# A Minibinder at the Loops of a Cupin Domain

A tryptophan set in a loop was the most distinctive residue of the site, with a phenylalanine and two acidic residues close by on another loop. The target was a cupin type-2 domain-containing protein from unclassified Desulfobacteraceae, and its partner was a helical minibinder of 69 residues. All structures and binding effects described here were computed, not measured.

Target sequence: MEKISISENFRTFDKYWQSKVVSRLNNQSVKLVKLRGEFDWHHHQSEDELYLVLKGKLTLRFRNKTIELNEGEFSVISKGTEHQIIASDEVQLMGIEPQSTLNSTAEESKPDPAASTAAKGGK

Starting binder: QSFTPNYVAYMQFKMFERLLKKHGGDYKKAFEELKKKGKAAGAEDVFSKAIRYMKRKYPKEIEKVLRQQ

The two are predicted to dock like this:
């Protein structure tokens, strides 16, 4: 068992929109990611996701409402819920979501209509 | 998996298709808007991977756009 420093891990990468898995518990991955700009409307068919803001302000748009997450705040986005992600400036985020083992490998080898096929790929 | 390079690039490709519809099928306008968004987001390398998806589905049109760069 090891201590995980969030701040030290964020110093190990500079790219946006590319998560780093820093730990696992049960079948969940704990990921760190830097975000800026926007990520278009999507949903995850098979899994809930937790987004915890570590730095900055994250806007989550849903079809019927918008929420803003500040540092130290999180939201759990239920499976099947369409959402858009907006970060007007840099956001440092912790994500927690189930591991996707076999289907993740297959997805990397071809275009993934992920939002529409998450139920098939995510089991 | 959220925020893997391939997943993000695929979602950028899907945004390109939405921008195509927005611009009435104008490949150059859709490409330039997506490129501008990717640069503003600091995500140019993900945009480069998204070009692979665009070329796979729209090979002639994307080749034409790239020659005009």
């Amino acid at each position: 068992m090891e201590k995980i420093s969030i701040s030290e891990n964020f110093r190990t990468f500079d790219k946006y929109w590319q998560s780093k898995v820093v730990s696992r518990l049960n079948n969940q991955s704990v990921k760190l990611v830097k975000l800026r700009g926007e990520f278009d409307w999507h949903h995850h068919q098979s899994e809930d996701e937790l987004y915890l803001v570590l730095k900055g302000k994250l806007t989550l748009r849903f079809r019927n409402k918008t929420i803003e997450l500040n540092e130290g705040e999180f939201s759990v986005i239920s499976k099947g819920t369409e959402h858009q992600i907006i970060a007007s400036d840099e956001v440092q985020l912790m994500g927690i979501e189930p591991q996707s083992t076999l289907n993740s490998t297959a997805e990397e080898s071809k275009p993934d209509p992920a939002a529409s096929t998450a139920a098939k790929g995510g089991k | 998996q959220s925020f893997t390079p391939n997943y993000v690039a695929y979602m950028q490709f899907k945004m390109f298709e939405r921008l195509l519809k927005k611009h009435g099928g104008d490949y150059k306008k859709a490409f330039e808007e997506l490129k501008k968004k990717g640069k503003a987001a600091g995500a140019e390398d993900v945009f480069s991977k998204a070009i692979r998806y665009m070329k796979r589905k729209y090979p002639k049109e994307i080749e034409k756009v790239l020659r005009q760069q």

In the starting model, Ser2 in the binder's N-terminal loop hydrogen-bonded to target residues including Lys31, Glu49 and Glu97, while Phe3 lay among target Trp17, Val33, Phe39 and Ile85. Binder helix 1 ran past target Phe39 and Asp40, helix 2 met target Arg36, and helix 3 reached target Lys15 and Gln18. Each mutant carried one substitution and was compared with the template, the best design up to that point.

## Helix 1 and the aromatic loops

The prediction for Gln12Tyr was that binding went up. On helix 1, the glutamine had only grazed target Glu38, and the tyrosine did no more. Elsewhere, binder Gln1 lost contact with target Ser100, and binder Phe3 with target Leu35. The contacts did not explain the gain, but Tyr12 entered the template.

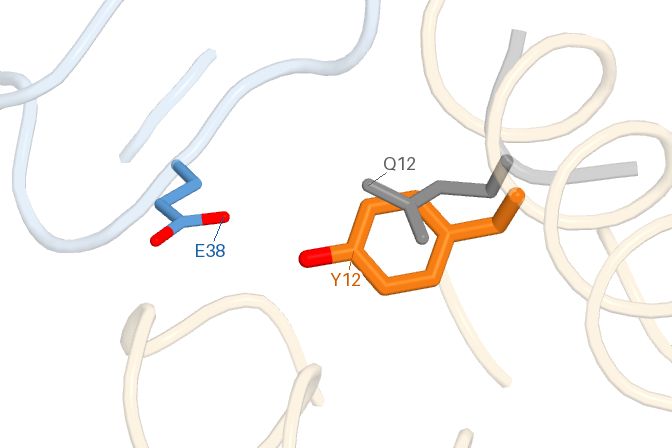
Gln12Tyr beside target Glu38, with the old side chain in gray, the new one in orange and the target in blue. Here and below, any dashes link polar atoms that lie close in one sampled model; the discussion ignores those that don't recur across predictions.

Per the model, Met11Asn probably raised affinity greatly. Methionine on helix 1 had rested against target Phe39 and His42. Asparagine lay against Phe39 and Asp40 and hydrogen-bonded to the Asp40 backbone, while binder Phe3 regained target Leu35. Loops often leave backbone groups free to pair, and a short amide seemed well placed to use one here. Asn11 was carried forward.

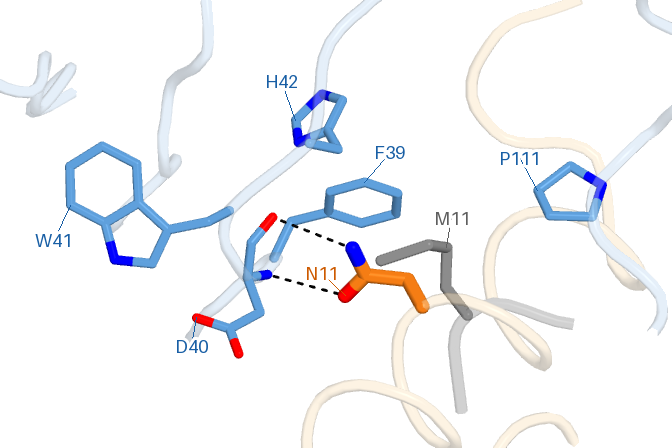
Met11Asn with target Phe39, Asp40, Trp41, His42 and Pro111.

Adding Met15Arg to the binder was expected to make binding much weaker. Methionine, a turn farther along helix 1, had packed against target Asp40. Arginine instead formed a salt bridge with target Glu38 and a hydrogen bond to its backbone, and binder Lys37 lost its own bridge to that glutamate. The new charge apparently displaced an existing partner while sacrificing useful packing. Met15 stayed.

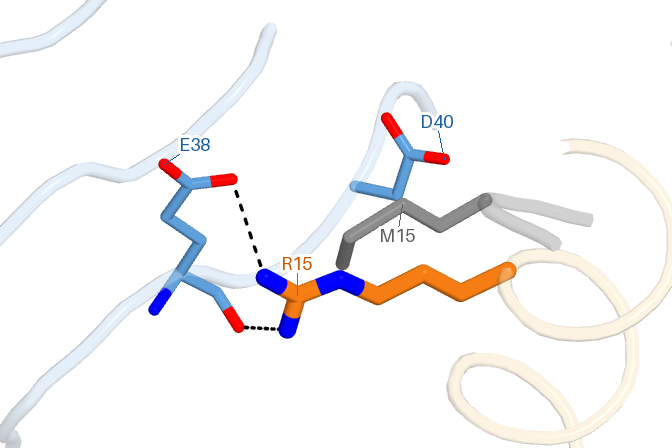
Met15Arg with target Glu38 and Asp40.

In this binder, Val8Thr reduced predicted binding. Both side chains sat on helix 1 against target Trp17 and Phe39, and binder Met15 gained a contact with target Glu38. Threonine has nearly the shape of valine but exchanges a methyl for a hydroxyl, so the likely cost was a polar group taken out of water and placed against aromatic rings. The template kept Val8.

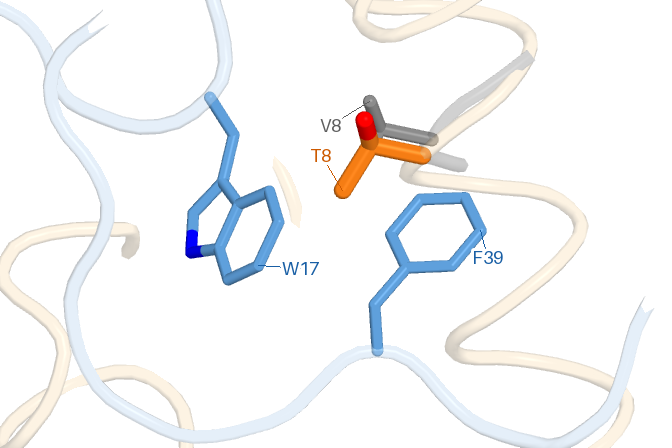
Val8Thr with target Trp17 and Phe39.

Introduced into this binder, Asn11His was a computed setback for binding. Histidine touched target Phe39 and His42, as methionine had, and gave up the packing and backbone hydrogen bond at target Asp40. Binder Phe3 gained a hydrogen bond to target Ser19 but left Leu35. The ring seemed to fit this loop less well than the small amide, and Asn11 remained.

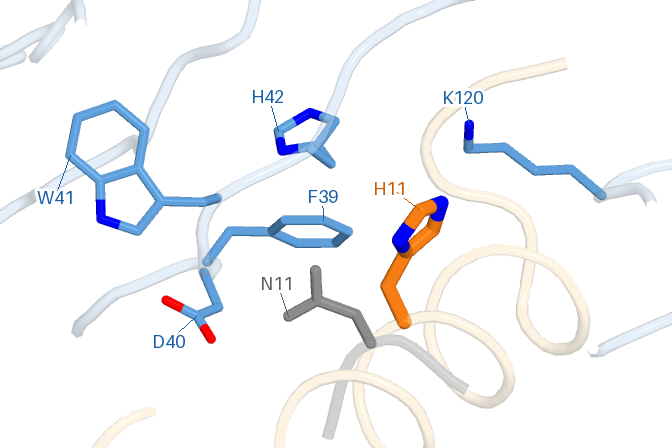
Asn11His with target Phe39, Asp40, Trp41 and His42.

For Val8Tyr, the forecast was that binding fell steeply. Tyrosine kept valine's contacts with target Trp17 and Phe39 and added a hydrogen bond to Trp17. However, the binder moved on the target, and among other changes its Asp45 lost a hydrogen bond to target Gln18. The ring was probably too large for the space that valine filled, and it was not retained.

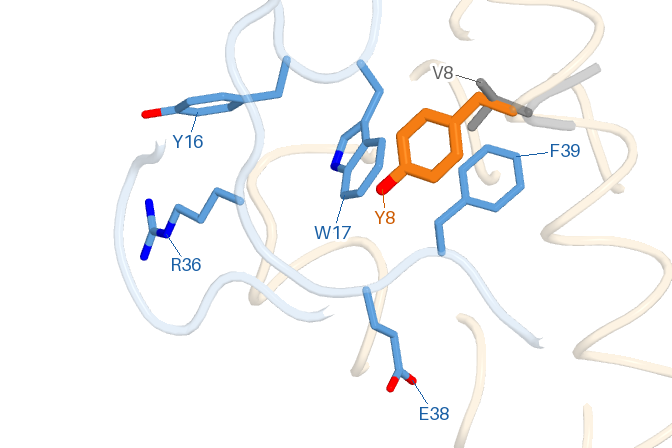
Val8Tyr among target Tyr16, Trp17, Arg36, Glu38 and Phe39.

## Helices 1 and 2 around the acidic loop

According to the model, Ala41Ser probably left affinity about the same. Alanine on helix 2 had made only glancing contact with target Tyr16, Trp17 and Arg36 through Glu38. Serine hydrogen-bonded to the backbone of Arg36 and Glu38 and, through its own backbone, to Trp17, while binder Phe3 lost target Leu35. The new bonds may merely have repaid the cost of shedding water. The template kept Ala41.

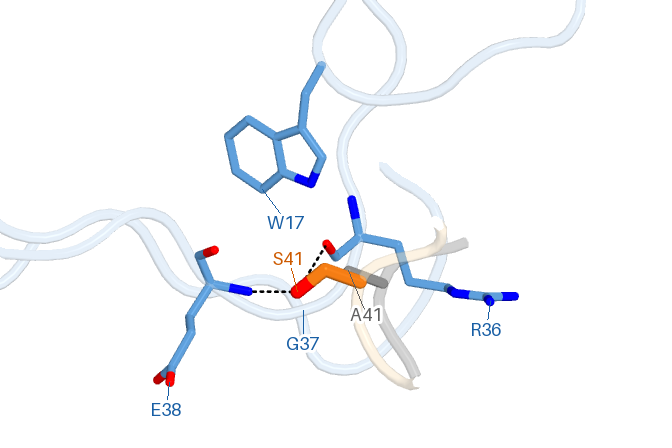
Ala41Ser with target Trp17, Arg36, Gly37 and Glu38.

Putting Arg18Tyr into the binder was predicted to make binding far weaker. Arginine on helix 1 had formed a salt bridge with target Asp40, whereas tyrosine leaned on Thr117 and Ala118 near the target's C-terminus. Binder Phe3 also lost target Phe39, and binder Asp45 its bond to target Gln18. Fresh packing here and at binder Asn6 and Tyr7 apparently could not replace the charge pair and these other contacts, so Arg18 stayed.

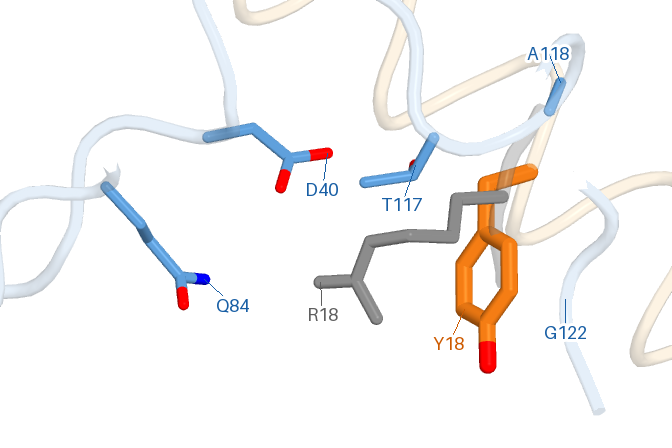
Arg18Tyr with target Asp40, Gln84, Thr117 and Ala118.

In this binder, Lys37Glu sharply reduced computed binding. Lysine on helix 2 had lain against target Glu38 and formed a salt bridge with it. The mutant could not be placed reliably on the target, so its contacts were unknown. A reasonable inference was that reversing the charge turned attraction into repulsion. Lys37 was retained.

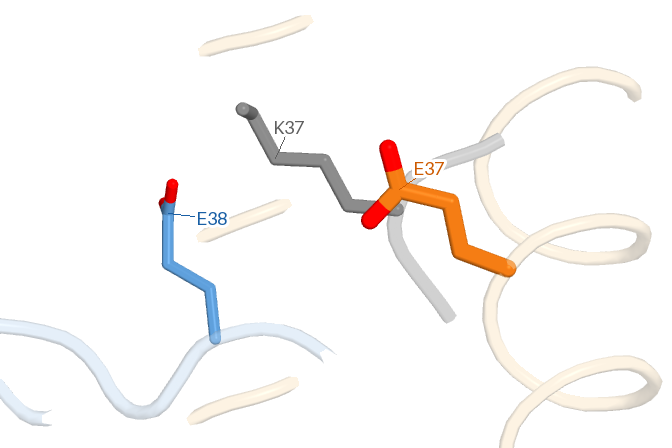
Lys37Glu with target Glu38.

Brought into the template, Val8Asp was a severe setback for predicted binding. Valine had nestled against target Trp17 and Phe39, and with aspartate no trustworthy arrangement of the complex emerged. Burying a carboxylate generally costs more than burying a hydroxyl. Together with the threonine and tyrosine mutants, this suggested that position 8 needed to be both compact and nonpolar, and it remained valine.

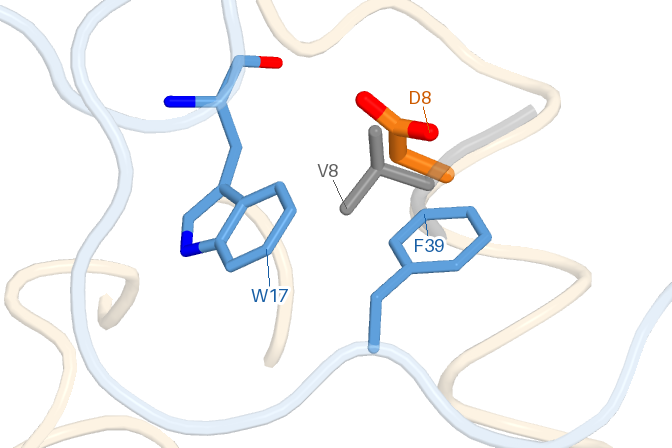
Val8Asp laid onto the template's pose, with target Trp17 and Phe39.

The computed call for Ala41Tyr was a large drop in binding. Where alanine had scarcely reached the target, tyrosine pressed against Arg36, Gly37 and Glu38 and hydrogen-bonded to Glu38. Binder Met15 and Tyr53 also gained packing, though binder Asp45 lost its bond to target Gln18. The added contacts did not account for the drop, but since serine had been tolerated, crowding was a plausible cause. Ala41 stayed.

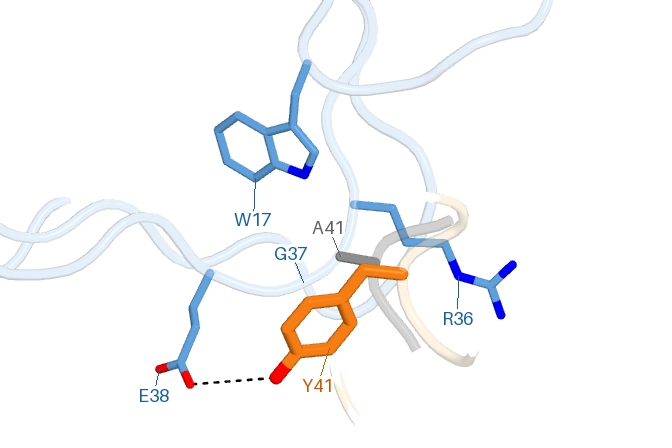
Ala41Tyr with target Trp17, Arg36, Gly37 and Glu38.

## Helix 3 and the surrounding interface

Per the model, Ala43Val probably boosted affinity for the target. Alanine on helix 3 had only brushed target Trp17, and valine packed against it. Binder Tyr12 also gained a hydrogen bond to the backbone of target Glu38, and binder Arg18 settled against target Asp40, although binder Phe3 lost target Leu35. The extra methyl groups likely filled a gap beside the indole ring. Val43 joined Asn11 and Tyr12 in the template.

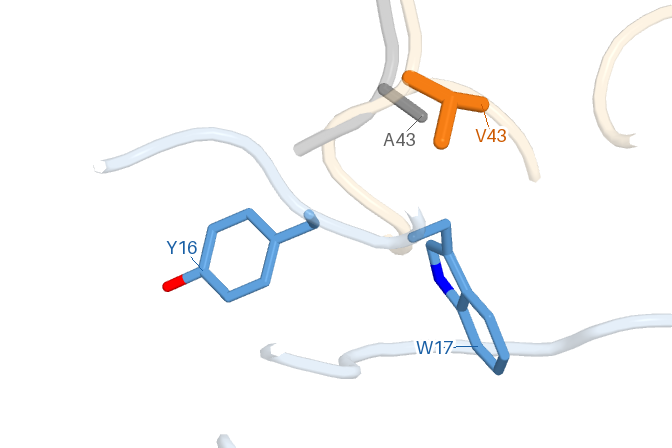
Ala43Val with target Tyr16 and Trp17.

Adding Tyr53Phe was expected to make little difference to binding. Tyrosine on helix 3 had hydrogen-bonded to the backbone of target Pro111. Lacking the hydroxyl, phenylalanine lay against target Ala115 and Ala119, and the backbone of binder Gln1 gained a bond to target Glu47. The exchange seemed roughly even, and the template kept Tyr53.

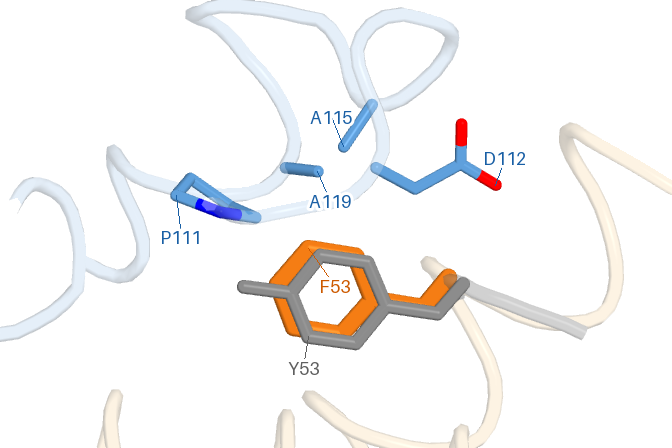
Tyr53Phe with target Pro111, Asp112, Ala115 and Ala119.

In the binder that now carried Val43, Asn11His greatly reduced modelled binding. This time histidine preserved asparagine's contacts with target Phe39 and Asp40, including the backbone hydrogen bond. Yet the binder changed position, and its Tyr12 lost the bond to the backbone of target Glu38. The bond to Asp40 was therefore not sufficient, and it probably mattered that asparagine made it without disturbing its neighbors. Asn11 stayed.

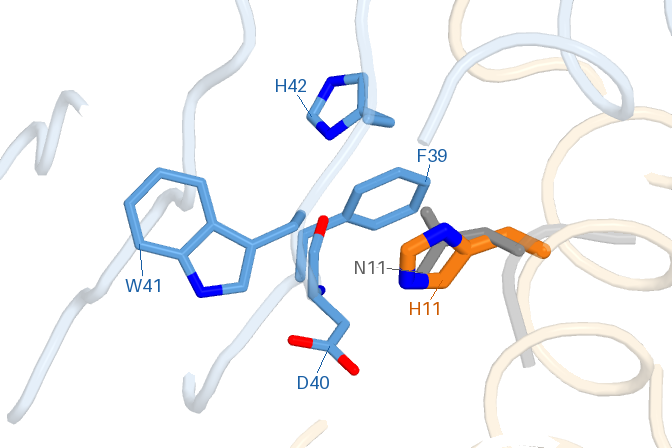
Asn11His beside target Phe39, Asp40, Trp41 and His42.

Introduced into this binder, Ala40Asp was a neutral change for predicted binding. Position 40 on binder helix 2 hydrogen-bonded to target Arg36 through its backbone both before and after, although the binder shifted. A main-chain contact can survive a change of side chain, which may have explained the tolerance. The substitution was not adopted.

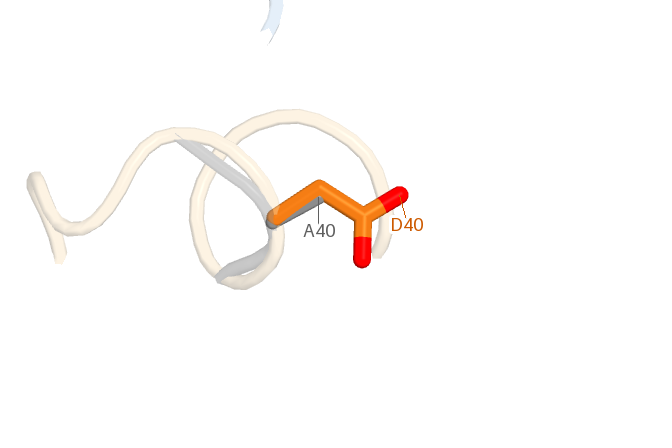
Ala40Asp on the binder, with no target residue near enough to be drawn.

For Asp45Asn, the prediction was that binding stayed about flat. Aspartate on helix 3 had made a salt bridge with target Lys15 and a hydrogen bond to target Gln18, while asparagine hardly reached either. Water competes well for such surface interactions, so they may have contributed little. This also cast doubt on the lost Gln18 bond as a cause of earlier setbacks. Asp45 remained.

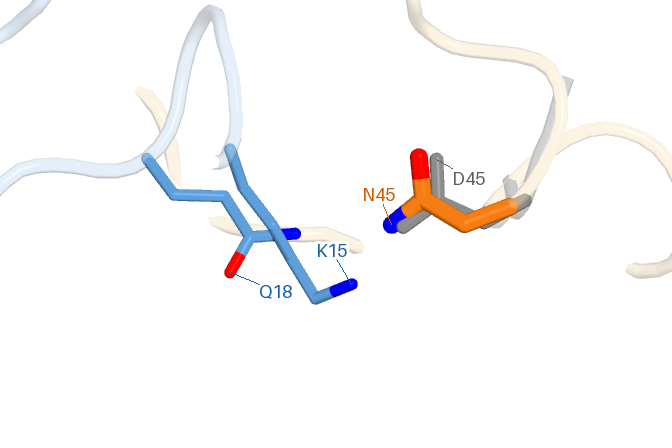
Asp45Asn with target Lys15 and Gln18.

By the model's estimate, Tyr10Ile probably did not alter affinity. In the template, this helix 1 tyrosine had no consistent partner on the target. Isoleucine met target Pro113, binder Phe13 reached Pro113 and Ala114, and binder Lys57 reached Ala114. That C-terminal stretch of the target may have been too flexible to reward extra packing, and Tyr10 was kept.

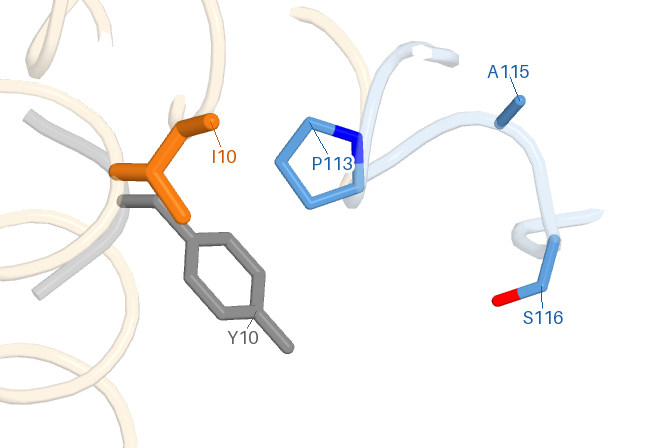
Tyr10Ile with target Pro113, Ala115 and Ser116.

Adding Asn11Gln to the binder was expected to weaken binding greatly. Glutamine still touched target Phe39 but lost both the packing and the backbone hydrogen bond at target Asp40. The binder moved, gaining contacts at its N-terminus while Tyr12 lost its bond to target Glu38 and Arg18 its packing against target Asp40. Since the amide was unchanged, one extra methylene appeared enough to spoil the fit. Asn11 was retained.

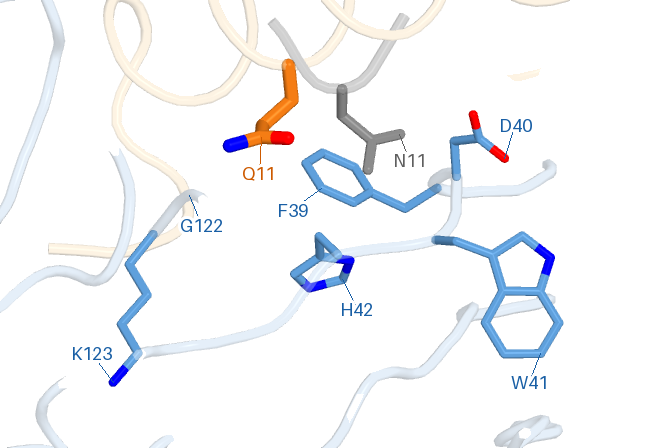
Asn11Gln with target Phe39, Asp40, Trp41 and His42.

In this binder, Val43Leu left computed binding essentially unchanged. Leucine lay against target Trp17 as valine had. The binder shifted, however, and its Arg18 lost packing against target Asp40 and its Asp45 the salt bridge with target Lys15. Either aliphatic side chain seemed long enough to reach the tryptophan, and the template kept Val43.

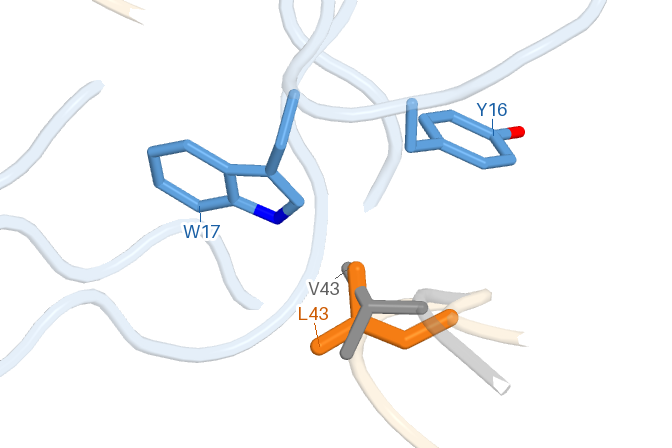
Val43Leu with target Tyr16 and Trp17.

## The interface as a whole

The best design was Met11Asn + Gln12Tyr + Ala43Val. It was predicted to bind far better than the starting binder, and its interface was modelled with confidence.

Final binder: QSFTPNYVAYNYFKMFERLLKKHGGDYKKAFEELKKKGKAAGVEDVFSKAIRYMKRKYPKEIEKVLRQQ

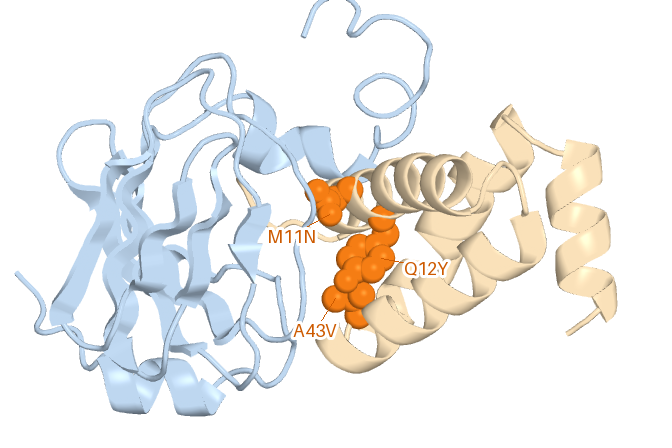
The final complex, with the target in pale blue, the binder in pale orange and the side chains of Met11Asn + Gln12Tyr + Ala43Val as orange spheres.

The predictions favored a binder that covered target Trp17 and Phe39 with closely fitting nonpolar side chains: valine at binder position 8, and valine or leucine at 43. Binder Phe3 and Tyr7 shared this aromatic patch and Ser2 held a network of hydrogen bonds, though none of those three was varied.

Along the target loop from Glu38 to Asp40, the favored binder residues were asparagine at 11, bonded to the target backbone, and methionine at 15, with the positive charges of Lys37 and Arg18 paired to Glu38 and Asp40 respectively. Tyrosine was preferred at 12, although its advantage appeared before its hydrogen bond did. Position 41 suited a small residue, alanine or serine, and positions 10, 40, 45 and 53 each tolerated the one substitution tried.

The changes to avoid in the binder were polarity or bulk at 8, a side chain larger than asparagine at 11, a large ring at 41, a competing arginine at 15, and replacement of the positive charge at 18 or 37. Extra contacts alone did not reliably improve predicted binding, which favored side chains that matched the size and charge of these loops and left the binder seated in place.